Target, the PTS system mannose-specific EIIAB component: MVGLLITGHGHFATGLGSSLKLITGNTENIAYVDFEADHSTDTLTENLNKAFDGLKGCDGVLVLSDLAGGSPFKCAVECKFAREDQAIEVIAGSNLPMLIEGSMMMGAFDSPLDMAESLIPTGKDYIIRFELAAHEDDTEEDGI

Starting design, a 64-residue minibinder: SKEYVERRVAEIKVELTAAGRYFLRETHRLRREGSGAAKRELVRVKAEFRRFRKEKIAQLLALV

Folding the sequences together gives this model.
Amino acid sequence: MVGLLITGHGHFATGLGSSLKLITGNTENIAYVDFEADHSTDTLTENLNKAFDGLKGCDGVLVLSDLAGGSPFKCAVECKFAREDQAIEVIAGSNLPMLIEGSMMMGAFDSPLDMAESLIPTGKDYIIRFELAAHEDDTEEDGI
Amino acid sequence: SKEYVERRVAEIKVELTAAGRYFLRETHRLRREGSGAAKRELVRVKAEFRRFRKEKIAQLLALV
Repeated sequence: MVGLLITGHGHFATGLGSSLKLITGNTENIAYVDFEADHSTDTLTENLNKAFDGLKGCDGVLVLSDLAGGSPFKCAVECKFAREDQAIEVIAGSNLPMLIEGSMMMGAFDSPLDMAESLIPTGKDYIIRFELAAHEDDTEEDGI
Repeated sequence: SKEYVERRVAEIKVELTAAGRYFLRETHRLRREGSGAAKRELVRVKAEFRRFRKEKIAQLLALV
């Protein structure tokens, strides 16, 4: 079982959490840490450590953060290195499809790295632009 | 119905968990083998699992 920890600026984490509950009903072994406007990075780190402590029953934790280089991402990486007895991996650029798929198969994984390798392609695959059902005919438009 | 949707979500979760456990056992076995044939099979196994995940998530989204 790999636990999930969602963290980001403002209500990124709890906002995604509200959508997850609506779609799946999944709540177990999932923690949310918002980085709000009135929080210091010390407050953020304290809240992250509380969330990691709450997930110690899992084999490891996968962190889904919003933005690479943002404080939630950086603080989660610092927590990973400080917590030698807990397997932790950190992703940035997280989206709702990653959280949904992760929550639906958390029990399959013993390693947060293995889970990260499955979820990263999912995050990219679900980023689409609307297109009409233009298929094989697209090549005809390019050719003569 | 609400009960039907909750049952279907739980069933999809069981299917994804079982597929994930099978996928991880197969990838560990193939990585230990390390042959050229095992490397080609690993590519196929990864693609099949990715396709299966997309199918199951589509089934989930059709319920909401």

The site was largely helical, with a nonpolar patch around target M104, M105 and A108 and acidic groups including target E101 and D125. Helix 1 of the starting binder laid I12, K13 and L16 against the methionines, and T17 and R21 against target G107 and A108. Helix 2 contributed the nonpolar F49, I57 and L60, along with salt bridges from R50 and R53. All structures and binding outcomes here were predicted, and none was measured. Each round was compared with the best design so far, termed the reference.

In round 1, carrying L16->M and R53->V, the binder was predicted to attach more firmly. M16, on helix 1, lay against target M104 and M105 as leucine had. V53, on helix 2, still touched target E101 but gave up arginine's salt bridge to it and a hydrogen bond to the target S118 backbone. Elsewhere, binder T17 gained a hydrogen bond to the target M104 backbone, and binder R31 paired with target E117. The helices may have settled better, though neither replacement could be credited alone. This variant became the reference.

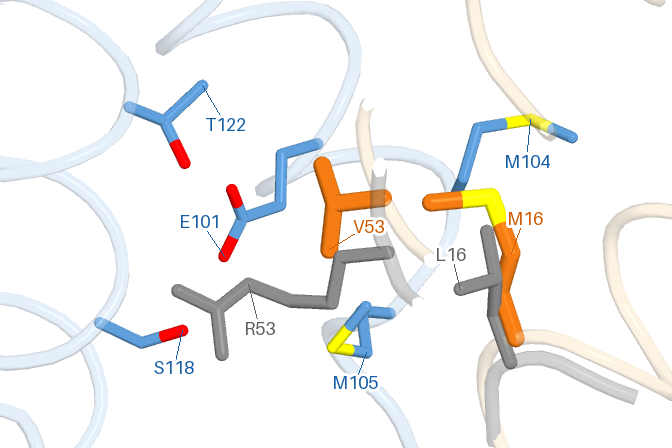
R53->V and L16->M near target E101, M104, M105 and S118, with old side chains gray, new ones orange and target residues blue. Only one of the repeated predictions is pictured each time, with dashes for its possible hydrogen bonds; the description keeps to bonds found in a majority of the models.

In round 2, L24->K with H28->R appeared to impair predicted binding. On helix 1, L24 had rested on target F109 and D114, and H28 had hydrogen-bonded to that aspartate. Both new cations paired with target D110 instead, while binder I12 and T17 lost their interactions with target M104. Attraction to the loop may have drawn the helix out of position. The reference was kept.

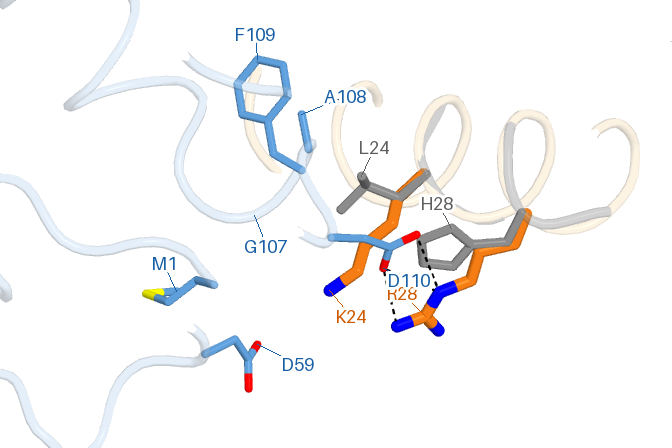
L24->K and H28->R near target A108, F109 and D110, with the old binder laid onto the new pose.

In round 3, computed affinity following I12->H and F49->Q was about unchanged. H12 only grazed target M104, where isoleucine had packed, and Q49 exchanged phenylalanine's contact with target M105 for a hydrogen bond to target S118. Position 49 thus seemed able to accept a polar group, but neither replacement was retained.

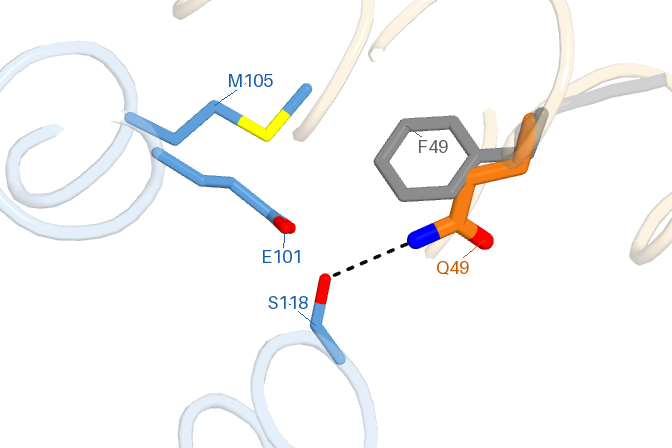
F49->Q beside target E101, M105 and S118.

In round 4, edited by G20->N and F49->Y, the binder was expected to bind far less strongly. Y49 stayed on target M105. On helix 1, G20 had scarcely reached the target, whereas N20 pressed against target M105, A108 and F109, and binder T17 lost its hydrogen bond. A side chain here plausibly prevented the close approach that glycine allows.

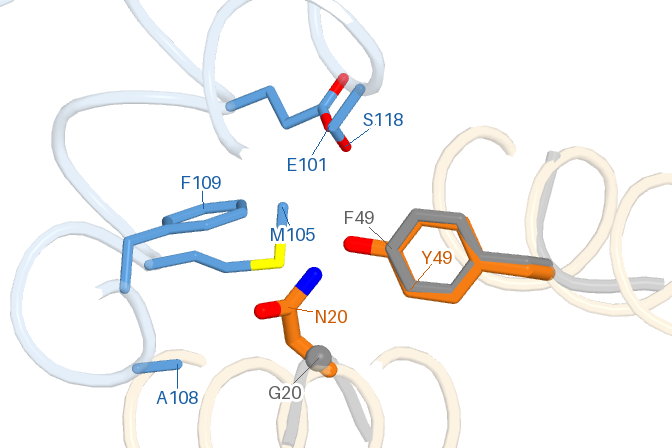
F49->Y and G20->N among target E101, M105, A108 and F109.

For T17->I with I57->R, in round 5, predicted binding moved sharply downward. I17 remained against target G107 and A108 but lacked the hydroxyl that had bonded to the target M104 backbone. R57, on helix 2, hydrogen-bonded to target Y126 but left target I100. Burying a charge on this nonpolar surface may have been costly, although this round alone could not apportion the loss.

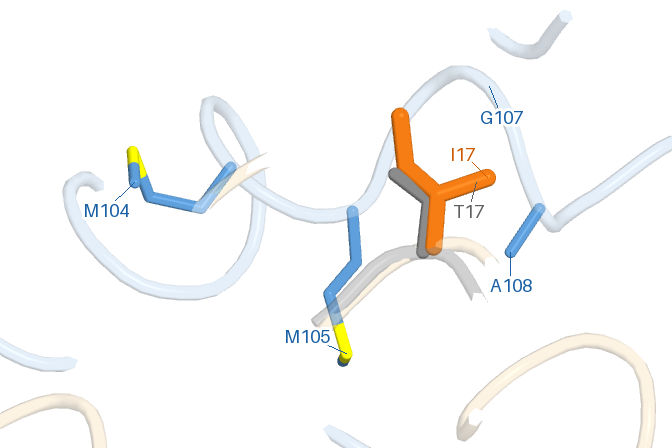
T17->I beside target M104, M105, G107 and A108.

In round 6, modelling of R31->E and R44->E gave essentially unaltered binding. Reversing the charge at binder position 31 removed its salt bridge to target E117, while position 44 had no lasting contact in either form. The bridge seemed dispensable, as exposed ion pairs often are. The reference stood.

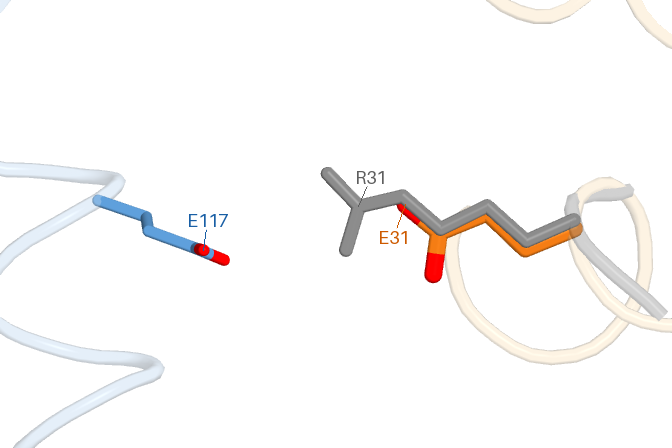
R31->E and target E117.

In round 7, with R21->H and I57->L, the binder was predicted to attach less firmly. H21 still touched target A108 but lost arginine's hydrogen bond to the target G107 backbone. L57 kept isoleucine's partners, target I100 and Y126. Either the missing bond or leucine's different branching could have been responsible, and a new salt bridge from binder K54 to target D125 did not compensate.

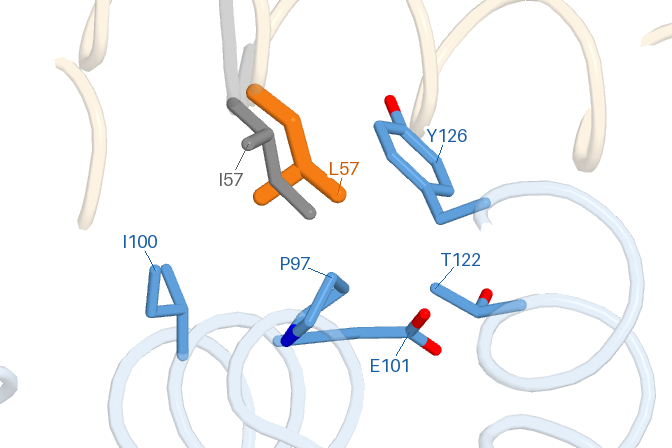
I57->L near target P97, I100 and Y126.

In round 8, V9->S with K13->W appeared to impair modelled binding severely. Early in helix 1, the small, polar S9 retained little of valine's contact with target T24. W13 lay on target M104, as lysine had, and added a hydrogen bond to its backbone, but binder T17 came away from target G107. Lost nonpolar packing and crowding by the indole were both plausible causes.

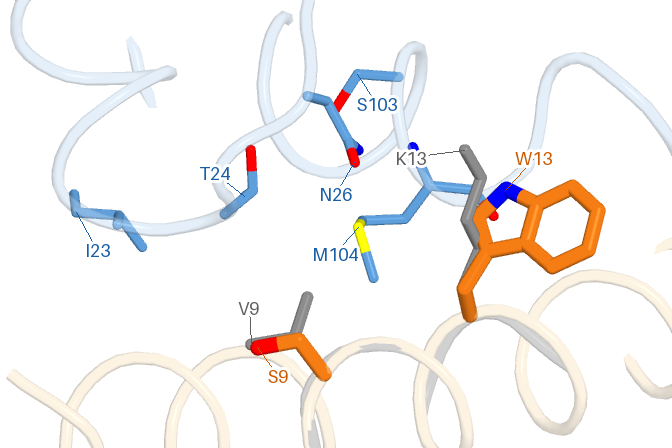
K13->W and V9->S near target I23, T24, N26 and M104.

In round 9, predicted affinity following H28->K and F49->K turned out higher. K28 made a salt bridge to target D114 in place of histidine's hydrogen bond. Where F49 had leaned on target M105, K49 formed a salt bridge with target E101 and hydrogen bonds to target S118 and T122, including the serine backbone. This cluster of oxygen atoms appeared well suited to a lysine amine. Both replacements were carried into the new reference.

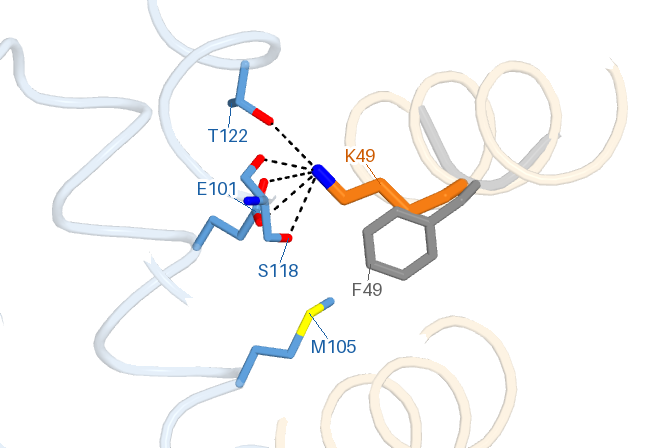
F49->K among target E101, M105, S118 and T122.

In round 10, after R31->E and K54->I, the binder was expected to bind about as strongly. The bridge to target E117 again disappeared. On helix 2, I54 kept lysine's contact with target Y126 but not with target D125, suggesting that a positive charge was not essential there. The reference was unchanged.

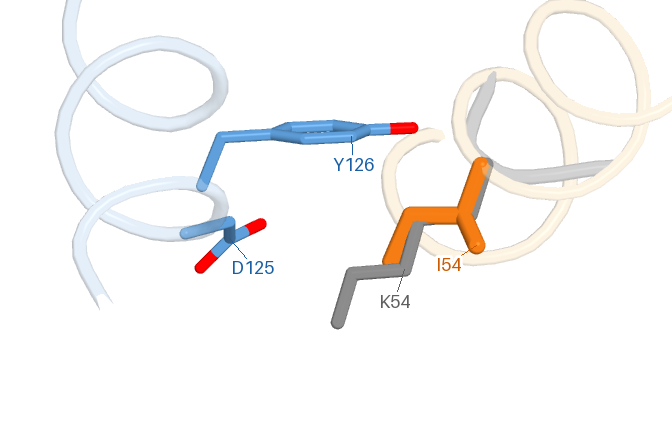
K54->I beside target D125 and Y126.

For G20->F with R50->Y, in round 11, the direction of predicted binding was steeply downward. F20 put a ring against target E101, M105 and F109, and Y50 traded a salt bridge to target D125 for contact with target P121. Binder T17 lost its hydrogen bond and binder K49 its salt bridge. As with asparagine, bulk at position 20 seemed to disrupt neighbouring interactions.

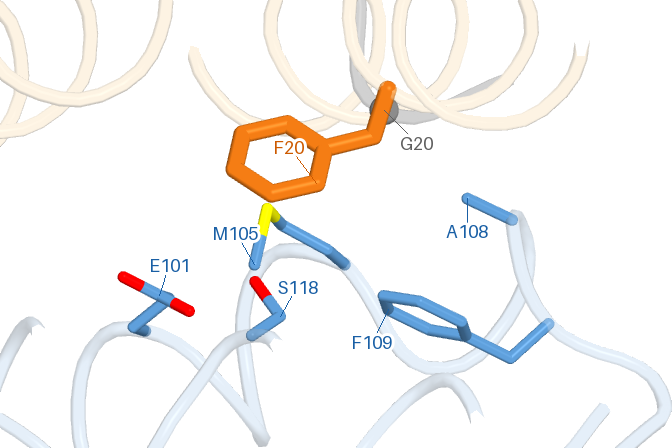
G20->F among target E101, M105, A108 and F109.

In round 12, modelling of T17->M and I57->W gave greatly impaired binding. M17 lost threonine's hydrogen bond to target M104. W57 touched target P97, I100 and Y126, as isoleucine had, but binder V53 and K54 lost their packing, suggesting that the large ring propped helix 2 away from the surface.

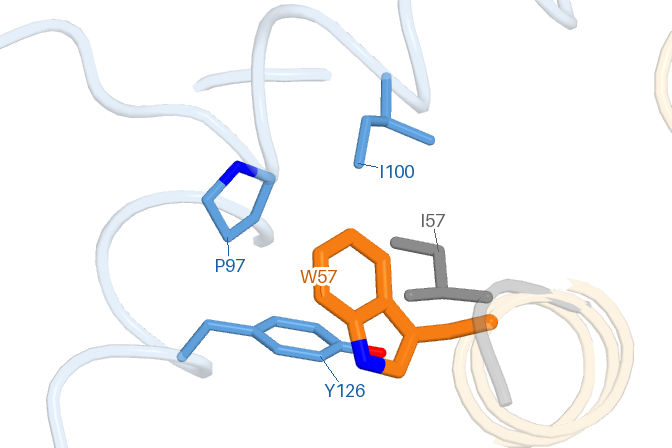
I57->W against target P97, I100 and Y126.

In round 13, carrying T17->W and V53->Y, the binder was predicted to attach far less firmly. The compact T17 had fitted against target G107 and A108, and V53 against target E101. The aromatic replacements may have been too large, but the variant could not be placed reliably, so no contacts were available to confirm this.

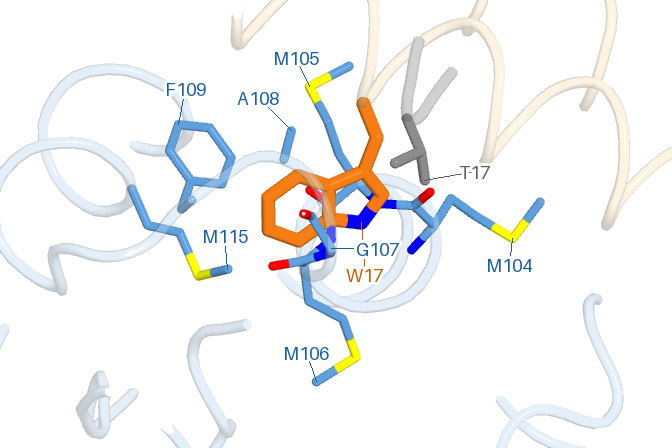
T17->W near target M104, G107 and A108, with the variant laid onto the earlier design's pose.

In round 14, A19->G with E55->R appeared to have little effect on predicted binding. Neither position, one on each binder helix, engaged the target consistently before or after. Binder L24 regained contact with target F109 without evident benefit, and the reference was kept.

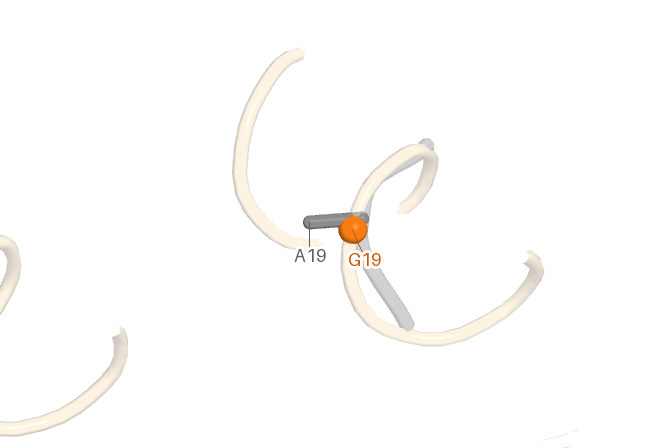
A19->G, with no target residue close enough to be drawn.

In round 15, computed affinity following T17->I and K28->H stayed about level. H28 returned to a hydrogen bond with target D114. I17 lost the bond to the target M104 backbone but added contact with target M105, perhaps in compensation. Although not adopted, this variant pointed to I57->R as the likelier cause of the loss in round 5.

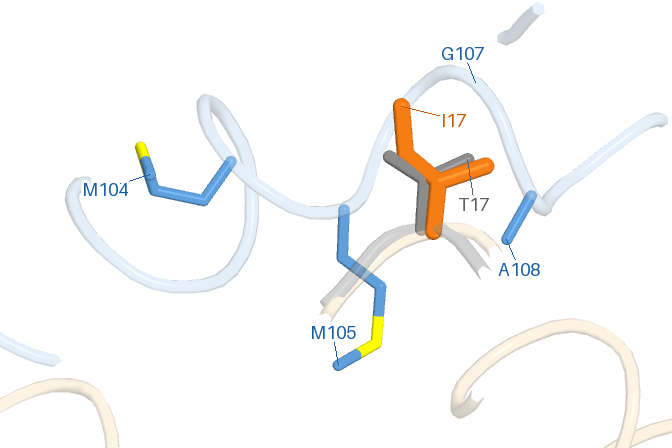
T17->I near target M104, M105, G107 and A108.

In round 16, edited by K28->H and R31->E, the binder was expected to bind roughly as strongly as the reference, which stood. Helix 1 lost its salt bridges to target D114 and E117, keeping a hydrogen bond to the former. Since lysine at 28 again seemed unnecessary, the gain in round 9 probably came mainly from F49->K.

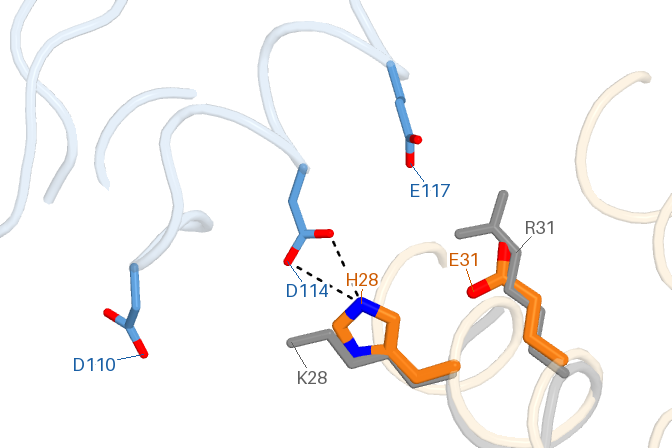
K28->H and R31->E near target D110, D114 and E117.

For T17->V with L60->G, in round 17, predicted binding moved downward. V17 made the same contacts as the tolerated isoleucine of round 15, which cast suspicion on position 60. There, glycine removed leucine's packing against target M104 and only brushed target I23. It may also have loosened the end of helix 2.

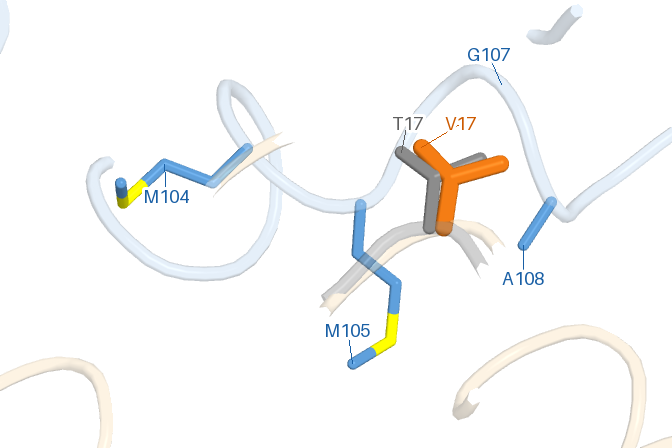
T17->V beside target M104, M105, G107 and A108.

In round 18, modelling of V53->G and I57->L gave impaired binding. G53 made a backbone hydrogen bond to target Y126 but no longer covered target E101, and L57 lost touch with target P97. Binder K49 also lost a hydrogen bond to target S118. Poorer packing along helix 2 was a likely cause, and either replacement could have contributed.

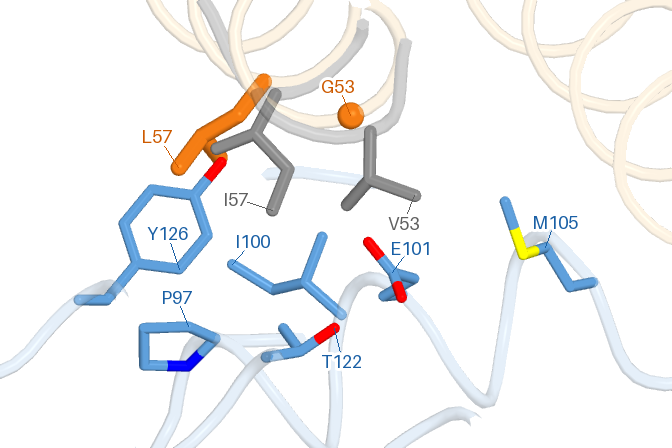
I57->L and V53->G near target P97, I100, E101 and Y126.

In round 19, carrying I12->V and R50->V, the binder was predicted to attach with similar firmness. V12 preserved the contact with target M104. V50 rested on target P121 and D125 without arginine's salt bridge, while binder K54 paired with that aspartate and possibly made up the difference. Neither replacement was retained.

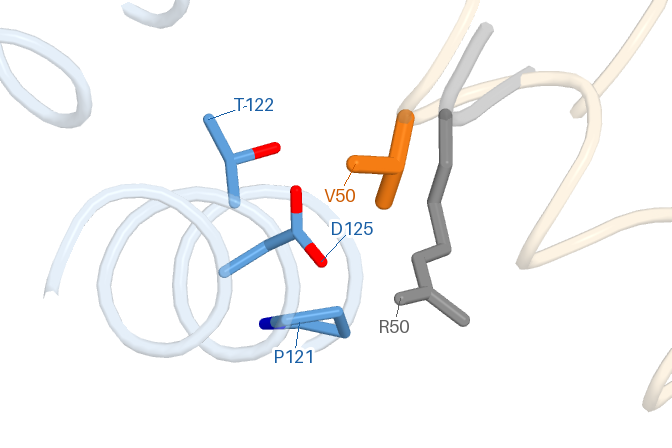
R50->V beside target P121, T122 and D125.

The best design overall was the reference from round 9, which combined L16->M, H28->K, F49->K and R53->V. It was predicted to bind far better than the start, with a confidently modelled interface.

Its sequence: SKEYVERRVAEIKVEMTAAGRYFLRETKRLRREGSGAAKRELVRVKAEKRRFVKEKIAQLLALV

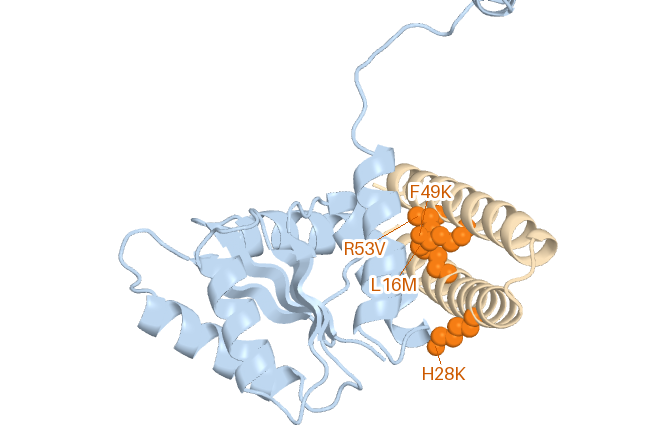
The whole final complex, with the target pale blue, the binder pale orange and side chains that differ from the start as orange spheres.

On helix 1, the predictions favored a close fit over target M104, M105 and A108, with methionine at binder position 16, threonine or isoleucine at 17, glycine at 20 and arginine at 21, preceded by V9 and K13. On helix 2, they favored lysine at 49, reaching target E101, S118 and T122, together with a compact valine at 53, isoleucine at 57 against target P97, I100 and Y126, and leucine at 60 on target M104. Salt bridges from binder positions 28, 31 and 50 appeared replaceable. Because replacements came in pairs, these assignments remained inferences. The predictions weighed against adding a side chain at 20, placing large aromatics at 13, 17, 53 or 57, introducing charge at 57, combining K24 with R28, and stripping nonpolar side chains from 9, 53 or 60.